Our target was Cmr5, a protein associated with the CRISPR type III-B/RAMP module, from the Terrabacteria group. The site was a largely helical surface with both hydrophobic and polar side chains.

The target sequence, possibly a single domain of the protein, was: MKKALELVSSLEGENEEVKNIYGGLCHNFPILVRQSGLCQALAFSADKAKAKERPSKEEKARSKAHQLLLKHVGEILGVKNPLEAVQQTDAIGYMHQTRRVLSTWVYFKRFAASVLGVHTGGRDEG

We began with this 63-residue minibinder: SREELRAELREQKEAIVNAARNYPDPKVRERHRKAMGKAIEAFASILEDDELLDRFVAEFLAS

Modelled complex:
């Protein structure tokens, strides 16, 4: 809980587009984890976080929002690169990682709404 | 708790399999299958063998 508030509060200085996209991602991420698994959900965000050759303003904001999501999942798991960590763990570790992410992410959703003032019920899957 | 963990393990395996079979982009399906194929096999083995499940539950709760 305390760490989630710290991490979400660190976005207060970001522009509104980044905050709004991040809020939508907070809503959709746990859905994707349950539907496709933690590894695929992280891989999706890793692909979206990559720099494009000539990104629009919106594409830059979306990339930043995904970078922040990956950073926050890394903080939850105590690792620098959460995608690499989940790909290299065994069955016990993967189940622990998934449980920890889903249970903790409830607080990220809550604080995105209350601290950033953004809608977390959006359908922003990208 | 044993049966709750078994159900959770089954749900996680099914989610991984769903991504490997049904994700729209075939390059993403292939990448996911390569990355998660061993995890799918491990989960399936644990779900099919009571001794492996008991060991998994014991190790999971101890960790």
């Amino acid at each position: 809980m305390k760490k989630a508030l710290e991490l979400v509060s660190s976005l207060e200085g970001e522009n509104e587009e980044v905050k709004n996209i991040y809020g939508g991602l907070c809503h959709n991420f746990p859905i994707l984890v349950r539907q496709s698994g933690l590894c695929q959900a992280l891989a999706f965000s890793a692909d979206k976080a990559k720099a494009k050759e000539r990104p629009s303003k919106e594409e830059k904001a979306r990339s930043k929002a995904h970078q922040l999501l990956l950073k926050h999942v890394g903080e939850i798991l105590g690792v620098k690169n959460p995608l690499e960590a989940v790909q290299q763990t065994d069955a016990i570790g993967y189940m622990h990682q998934t449980r920890r992410v889903l249970s903790t992410w409830v607080y990220f959703k809550r604080f995105a709404a209350s601290v950033l003032g953004v809608h977390t019920g959006g359908r922003d899957e990208g | 708790s044993r049966e709750e963990l078994r159900a959770e393990l089954r749900e996680q395996k099914e989610a991984i399999v769903n991504a490997a079979r049904n994700y729209p982009d075939p390059k993403v399906r292939e990448r996911h299958r390569k990355a998660m194929g061993k995890a799918i096999e491990a989960f399936a083995s644990i779900l099919e063998d009571d001794e492996l499940l008991d060991r998994f539950v014991a190790e999971f709760l101890a960790s």

Every structure and outcome here was computed rather than measured, with binding judged from predicted complexes.

In the starting model, the binder's three helices gathered around target Ala91, Ile92, Tyr94 and Met95, with binder Leu5, Glu8, Leu9, Gln12, Phe56 and Phe60 surrounding the methionine. Other binder residues reached the target's polar Gln35, Ser36, Gln40, Asp47, His96 and Arg99. This design was our first running best.

We evaluated E8Y/R31Y/F56L, which badly hurt predicted binding. Binder Glu8 and Arg31 had formed salt bridges with target Arg99 and Asp47, while binder Phe56 lay against target Ala91, Ile92 and Met95. The variant could not be placed reliably. Losing both charges and an aromatic ring was a plausible cause, though their shares could not be separated.

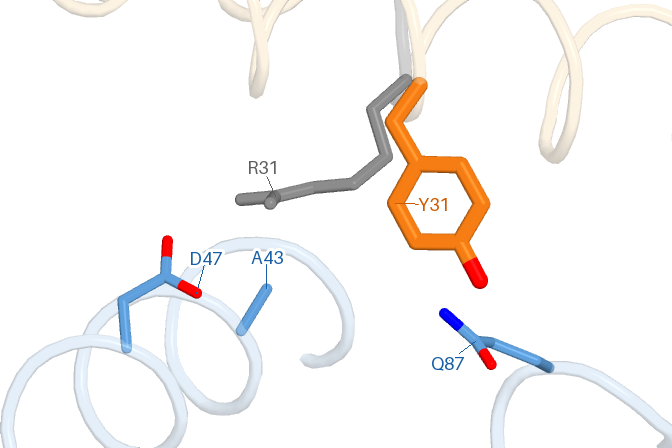
R31Y is overlaid on the earlier pose near target Ala43, Asp47 and Gln87, with the old side chain gray, the new one orange and target residues blue. These views use one predicted model apiece and draw its polar contacts as dashes; the description keeps to bonds found in a majority of the models.

The modelled interaction between the target and the E8L/F56Y variant suffered heavily, and no dependable arrangement emerged. Leucine at binder position 8 could not keep the salt bridge to target Arg99. Tyrosine preserved the ring at binder position 56 but added a hydroxyl, which may have been costly to bury against a hydrophobic patch.

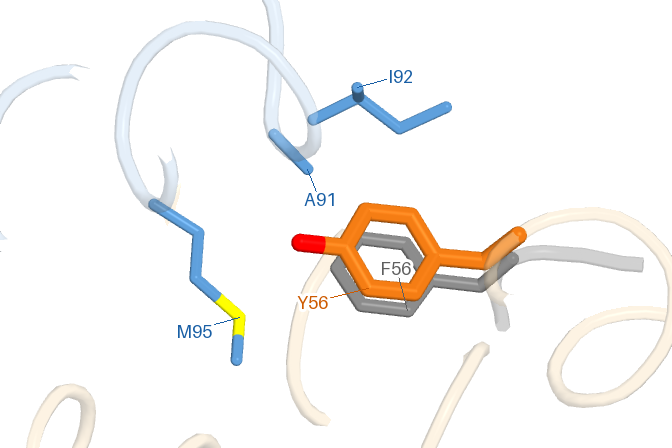
F56Y is shown on the earlier pose beside target Ala91, Ile92 and Met95.

With F56Q/F60A, predicted binding went down sharply. Both rings belonged to the binder's third helix, where Phe60 had rested against target Met95, His96 and Arg99. A polar glutamine and a small alanine presumably stripped away much of that helix's hydrophobic face, although the complex was too uncertain to show new contacts.

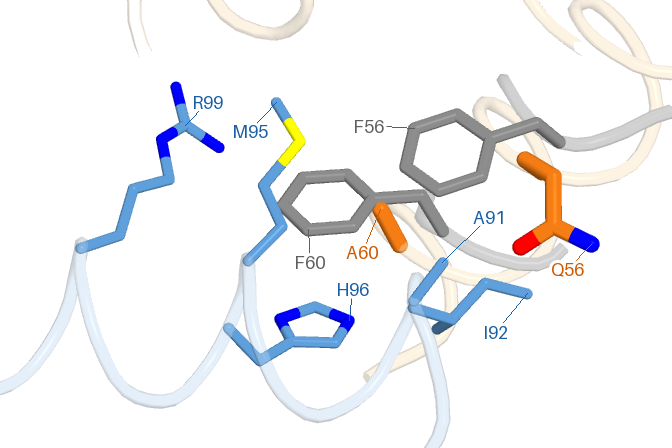
F56Q/F60A is superimposed on the earlier pose with target Ala91, Ile92, Met95, His96 and Arg99.

L5D/V28I/F56I made the binder bind far worse in the prediction, leaving its placement unresolved. Binder Leu5 had touched target Met95, and binder Val28 had only grazed target Gln40. Aspartate would bring a charge toward the methionine, while isoleucine at binder position 56 would lack the ring's broad surface. Either could have mattered.

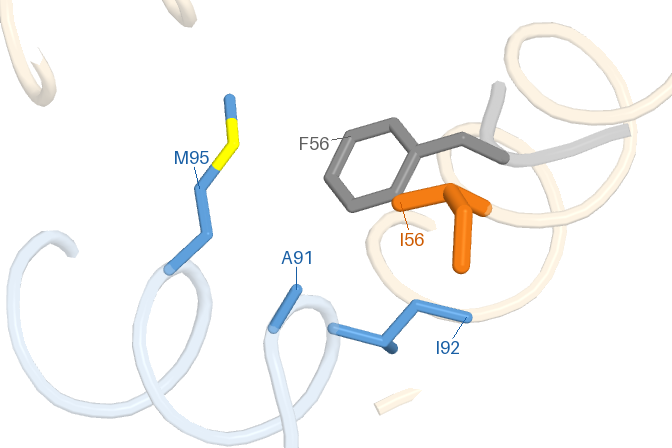
F56I is laid over the earlier pose next to target Ala91, Ile92 and Met95.

When F56L/F60Y was evaluated, it greatly harmed computed binding. The binder's two phenylalanines had shared target Met95, and their replacements gave no trustworthy complex. These substitutions look conservative on paper, so the result suggested that this patch was sensitive to shape, to an added hydroxyl, or to both.

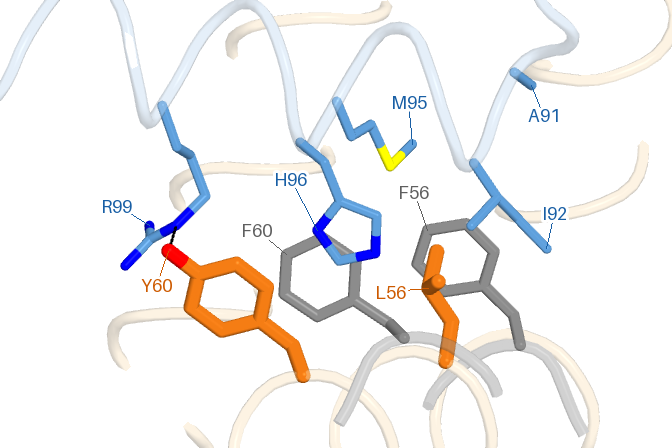
F56L/F60Y appears with target Ala91, Ile92, Met95, His96 and Arg99.

For Y23S/F56L/S63A, the predicted interaction suffered severely. Binder Tyr23 had leaned on target Gln40 from a loop, and binder Ser63 had made a hydrogen bond to target His96. The smaller replacements had no reliable contacts to inspect. Notice that every variant so far had replaced binder Phe56, which made it a common suspect, though it never changed alone.

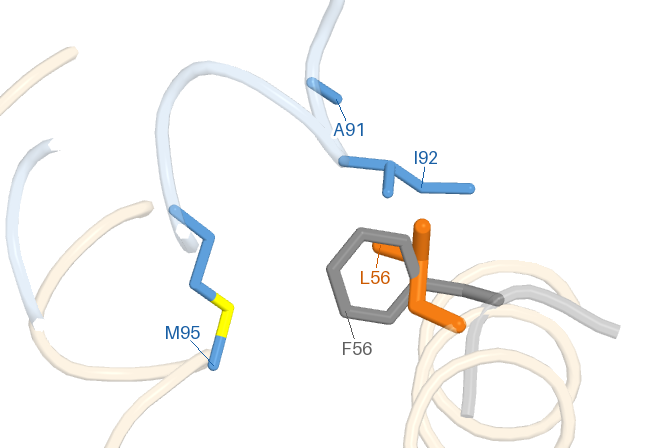
F56L is mapped onto the earlier pose by target Ala91, Ile92 and Met95.

Expected binding went down with I16E/F43P, and the binder's position became uncertain. Binder Ile16 and Phe43 had both met target Tyr94, with the phenylalanine also reaching target Ala91. Glutamate would put a charge into that packing, and proline, which lacks a backbone amide hydrogen, could have disturbed the second helix.

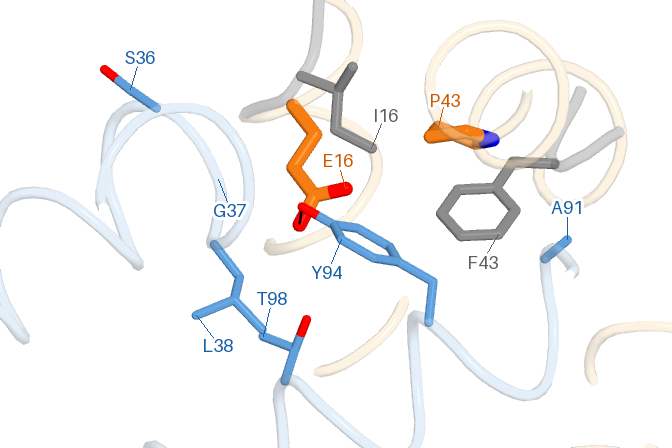
I16E/F43P is shown among target residues including Ser36, Ala91, Tyr94 and Thr98.

E11R made the design a better binder in the model. Neither glutamate nor arginine at this first-helix position kept up a contact with the target, so the contacts did not explain why reversing the charge helped. We carried E11R forward in the new running best.

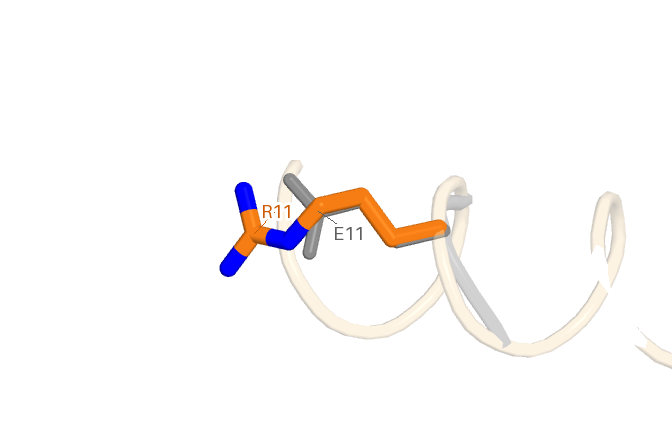
E11R is shown with no target residue near enough to draw.

On that background we evaluated E59R, which hurt predicted binding. Binder Glu59, on the third helix, had packed against target Ile92, and arginine did the same. Both have a hydrocarbon stretch that can lie along an isoleucine, so the unchanged contact left the loss unexplained. The running best kept its glutamate.

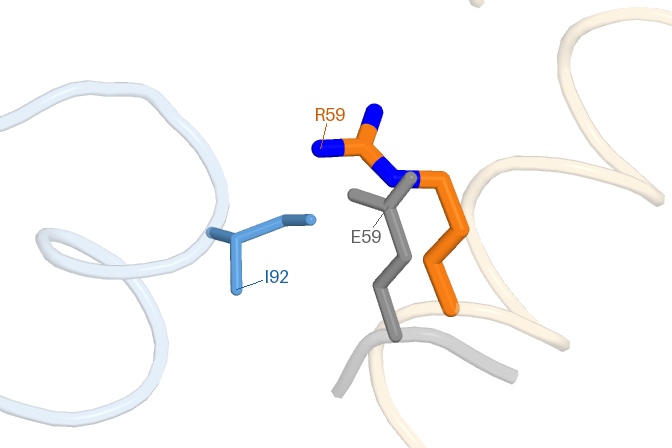
E59R appears beside target Ile92.

The computed interaction with the A15I/F56R variant deteriorated greatly, with no convincing placement. Binder Ala15 had sat against target Ser36, where a branched isoleucine may have been too bulky. Arginine at binder position 56 would also bring a charge to the hydrophobic patch around target Met95, so there were two plausible causes.

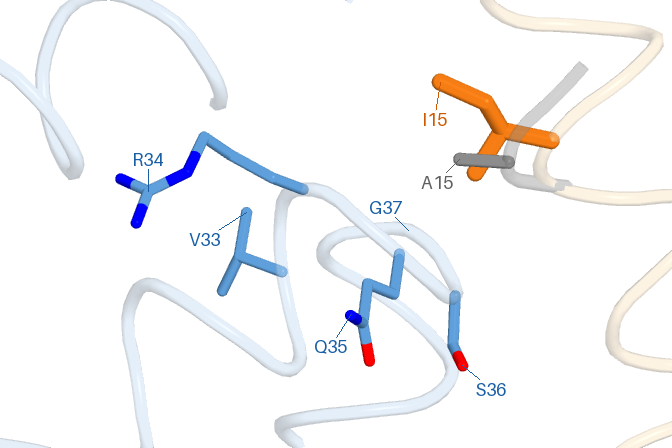
A15I is shown alongside the target stretch from Val33 to Gly37.

With H32N/E59L, modelled binding fell. Binder Asn32 kept histidine's packing against target Gln40 and added a backbone hydrogen bond to it, while binder Leu59 still met target Ile92. Elsewhere, binder Ala35 gained a backbone hydrogen bond to target Gln87, and binder Ala39 reached target Tyr94. But binder Asn18, Tyr23 and Met36 lost their respective contacts with target Gln35, Gln40 and Cys39. The new contacts apparently did not repay those losses.

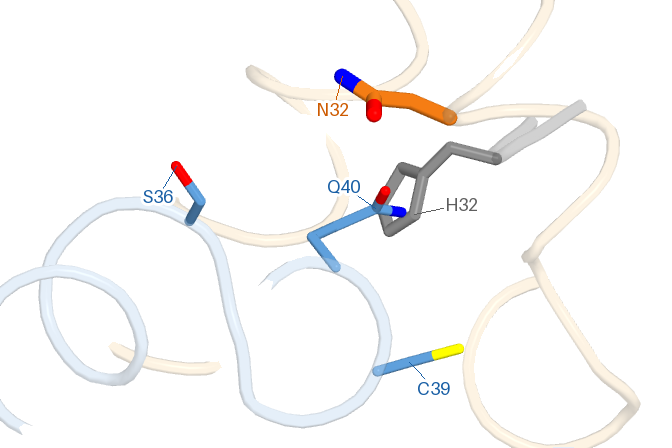
H32N appears with target Ser36, Cys39 and Gln40.

L9I/I16L/E59R made the binder bind better by prediction. Before and after, binder positions 9, 16 and 59 touched target Met95, Tyr94 and Ile92, respectively. Leucine and isoleucine differ only in branching, so these swaps could adjust the fit while staying hydrophobic. Because E59R alone had hurt, one or both swaps probably contributed, perhaps in concert with the arginine. All three edits entered the running best.

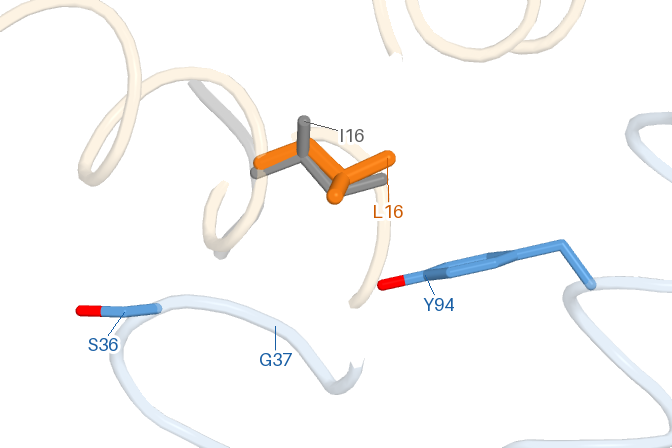
I16L is shown near target Ser36, Gly37 and Tyr94.

We then evaluated Q12P, which did great damage to predicted binding. Binder Gln12 had lain against target Met95 and Thr98, whereas proline merely brushed target Tyr94. Binder Glu8 also lost its packing against target Arg99, binder Asn18 its hydrogen bond to the backbone of target Gln35, and binder Ala19 its contact with target Ser36. Losses spread along the first helix suggested that proline had bent or shifted it.

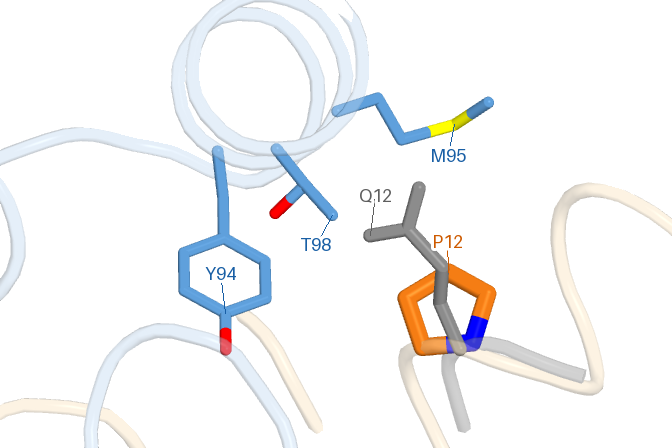
Q12P appears next to target Tyr94, Met95 and Thr98.

The target's modelled interaction with A19D/R59F suffered badly, and the complex was unresolved. Binder Ala19 had nestled against target Ser36 and Gln40, where a larger, charged aspartate might not fit. Phenylalanine at binder position 59 seemed chemically suited to target Ile92, but its bulk could also have contributed.

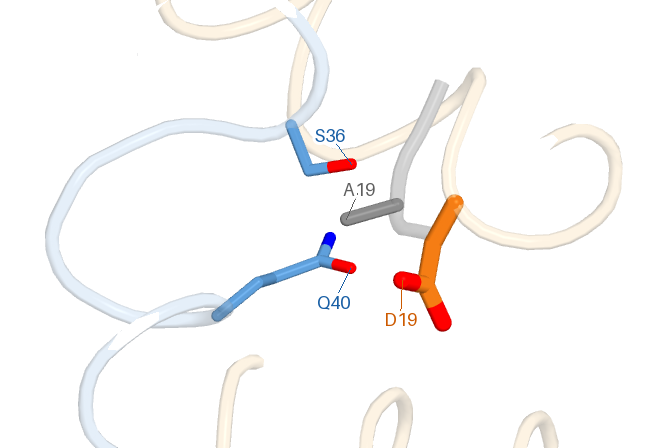
A19D is shown beside target Ser36 and Gln40.

With A58S, predicted binding stayed about where it was. This position on the binder's third helix had no lasting target contact as either alanine or serine, consistent with an added hydroxyl making little difference. We did not carry the edit forward.

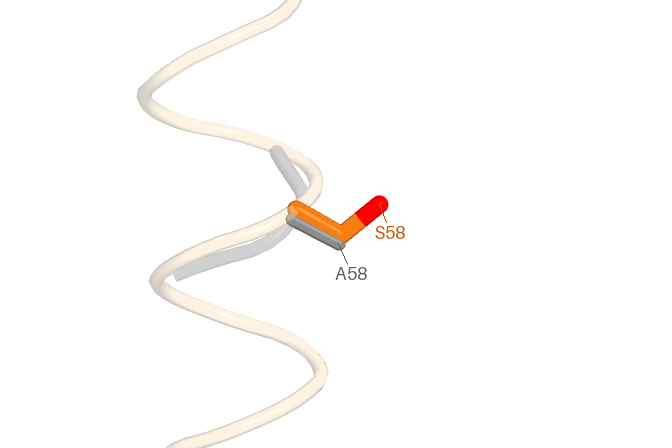
A58S appears with no target residue within drawing distance.

L16Y/F43W/R59I made for a much poorer binder in the computation, with no credible bound arrangement. Binder Leu16 and Phe43 had shared target Tyr94, and enlarging both may have overcrowded that ring. The change at binder position 59, which had touched target Ile92, could not be judged separately.

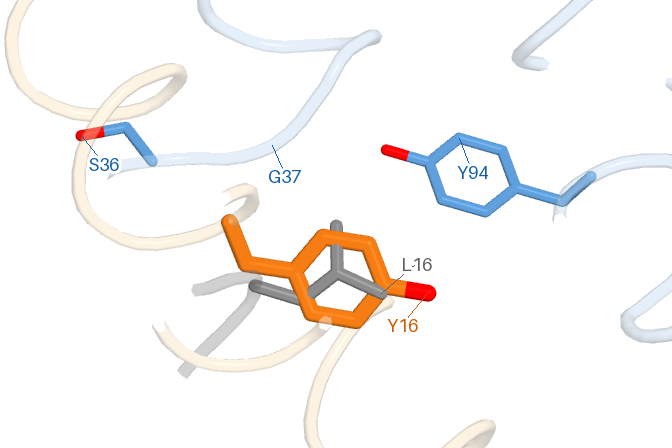
L16Y is overlaid on the earlier pose near target Ser36, Gly37 and Tyr94.

Evaluation of I9F/Y23E showed a large loss of predicted binding and left the new contacts uncertain. Binder Ile9 had fitted against target Met95, where phenylalanine might have been too large. In the binder's loop, glutamate removed the ring that had rested on target Gln40 and introduced a charge, offering another possible explanation.

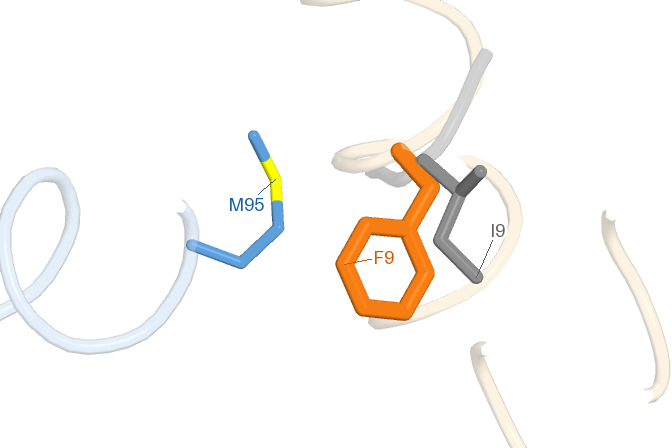
I9F is shown with target Met95.

The computed interaction between the target and the K13Y/E41A variant benefited. Binder positions 13 and 41, on the first and second helices, made no persistent target contact before or after. Alanine favors helices, and either edit might have helped settle the binder's fold, but the contacts offered no explanation. Both edits joined the running best.

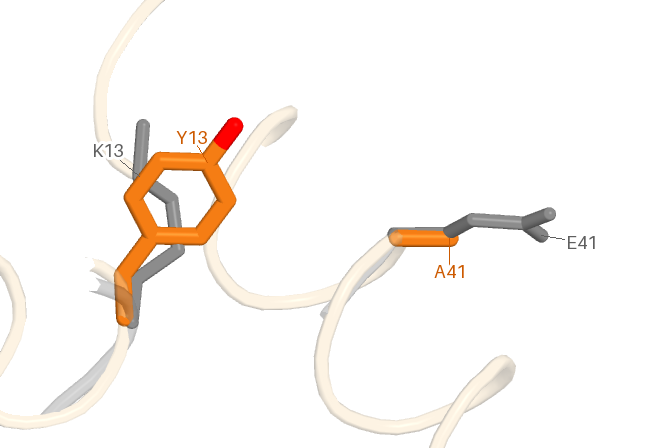
K13Y/E41A is shown without target residues, none being close enough to draw.

With F43I, expected binding dropped steeply, and the binder could no longer be placed with confidence. Binder Phe43 had spanned target Ala91 and Tyr94. Since this edit came alone, we could infer that being hydrophobic was not enough here, and that the reach and flat face of the ring probably mattered.

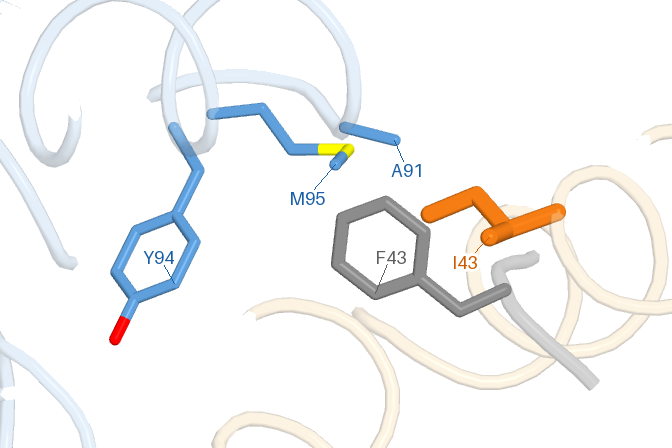
F43I appears beside target Ala91, Tyr94 and Met95.

The overall best therefore carried L9I/E11R/K13Y/I16L/E41A/E59R. It was predicted to bind far better than the starting design, and its interface was modelled with confidence.

Its sequence was: SREELRAEIRRQYEALVNAARNYPDPKVRERHRKAMGKAIAAFASILEDDELLDRFVARFLAS

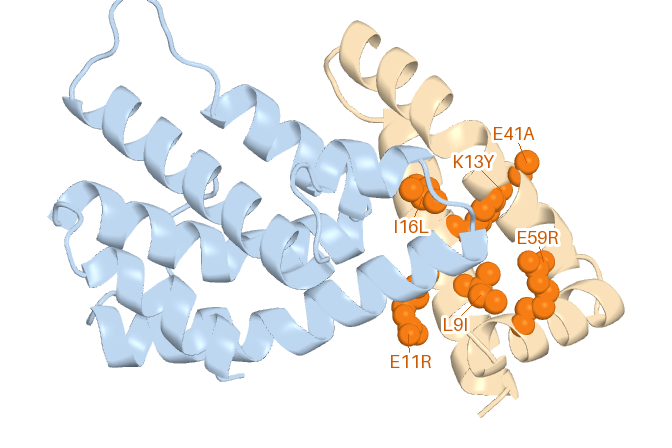
The whole final complex is shown with the target pale blue, the binder pale orange and the side chains that differ from the start as orange spheres.

So what did this target want from a binder? The predictions favored a closely fitted hydrophobic face over target Ala91, Ile92, Tyr94 and Met95. On the binder, that meant phenylalanine at 43, 56 and 60, with the evidence direct for 43 and drawn from combined edits for the others. It also meant medium aliphatic side chains at 9 and 16, and an unbroken first helix carrying Gln12. Binder position 59 reached target Ile92 with several different side chains, and arginine was favored there only in combination.

Around that core, the favored models kept binder Glu8 and Arg31 paired with target Arg99 and Asp47. They held small alanines at binder positions 15 and 19 against target Ser36, and hydrogen bonds from binder Asn18, Tyr23 and Ser63 to target Gln35, Gln40 and His96, although none of these was tested alone.

The predictions argued against proline in the contacting helices and against replacing the phenylalanines, and more tentatively against adding charge or bulk at binder positions 9, 15, 16 and 19. They favored keeping the aromatic core, making modest changes of shape beside it, and exploring positions that did not touch the target.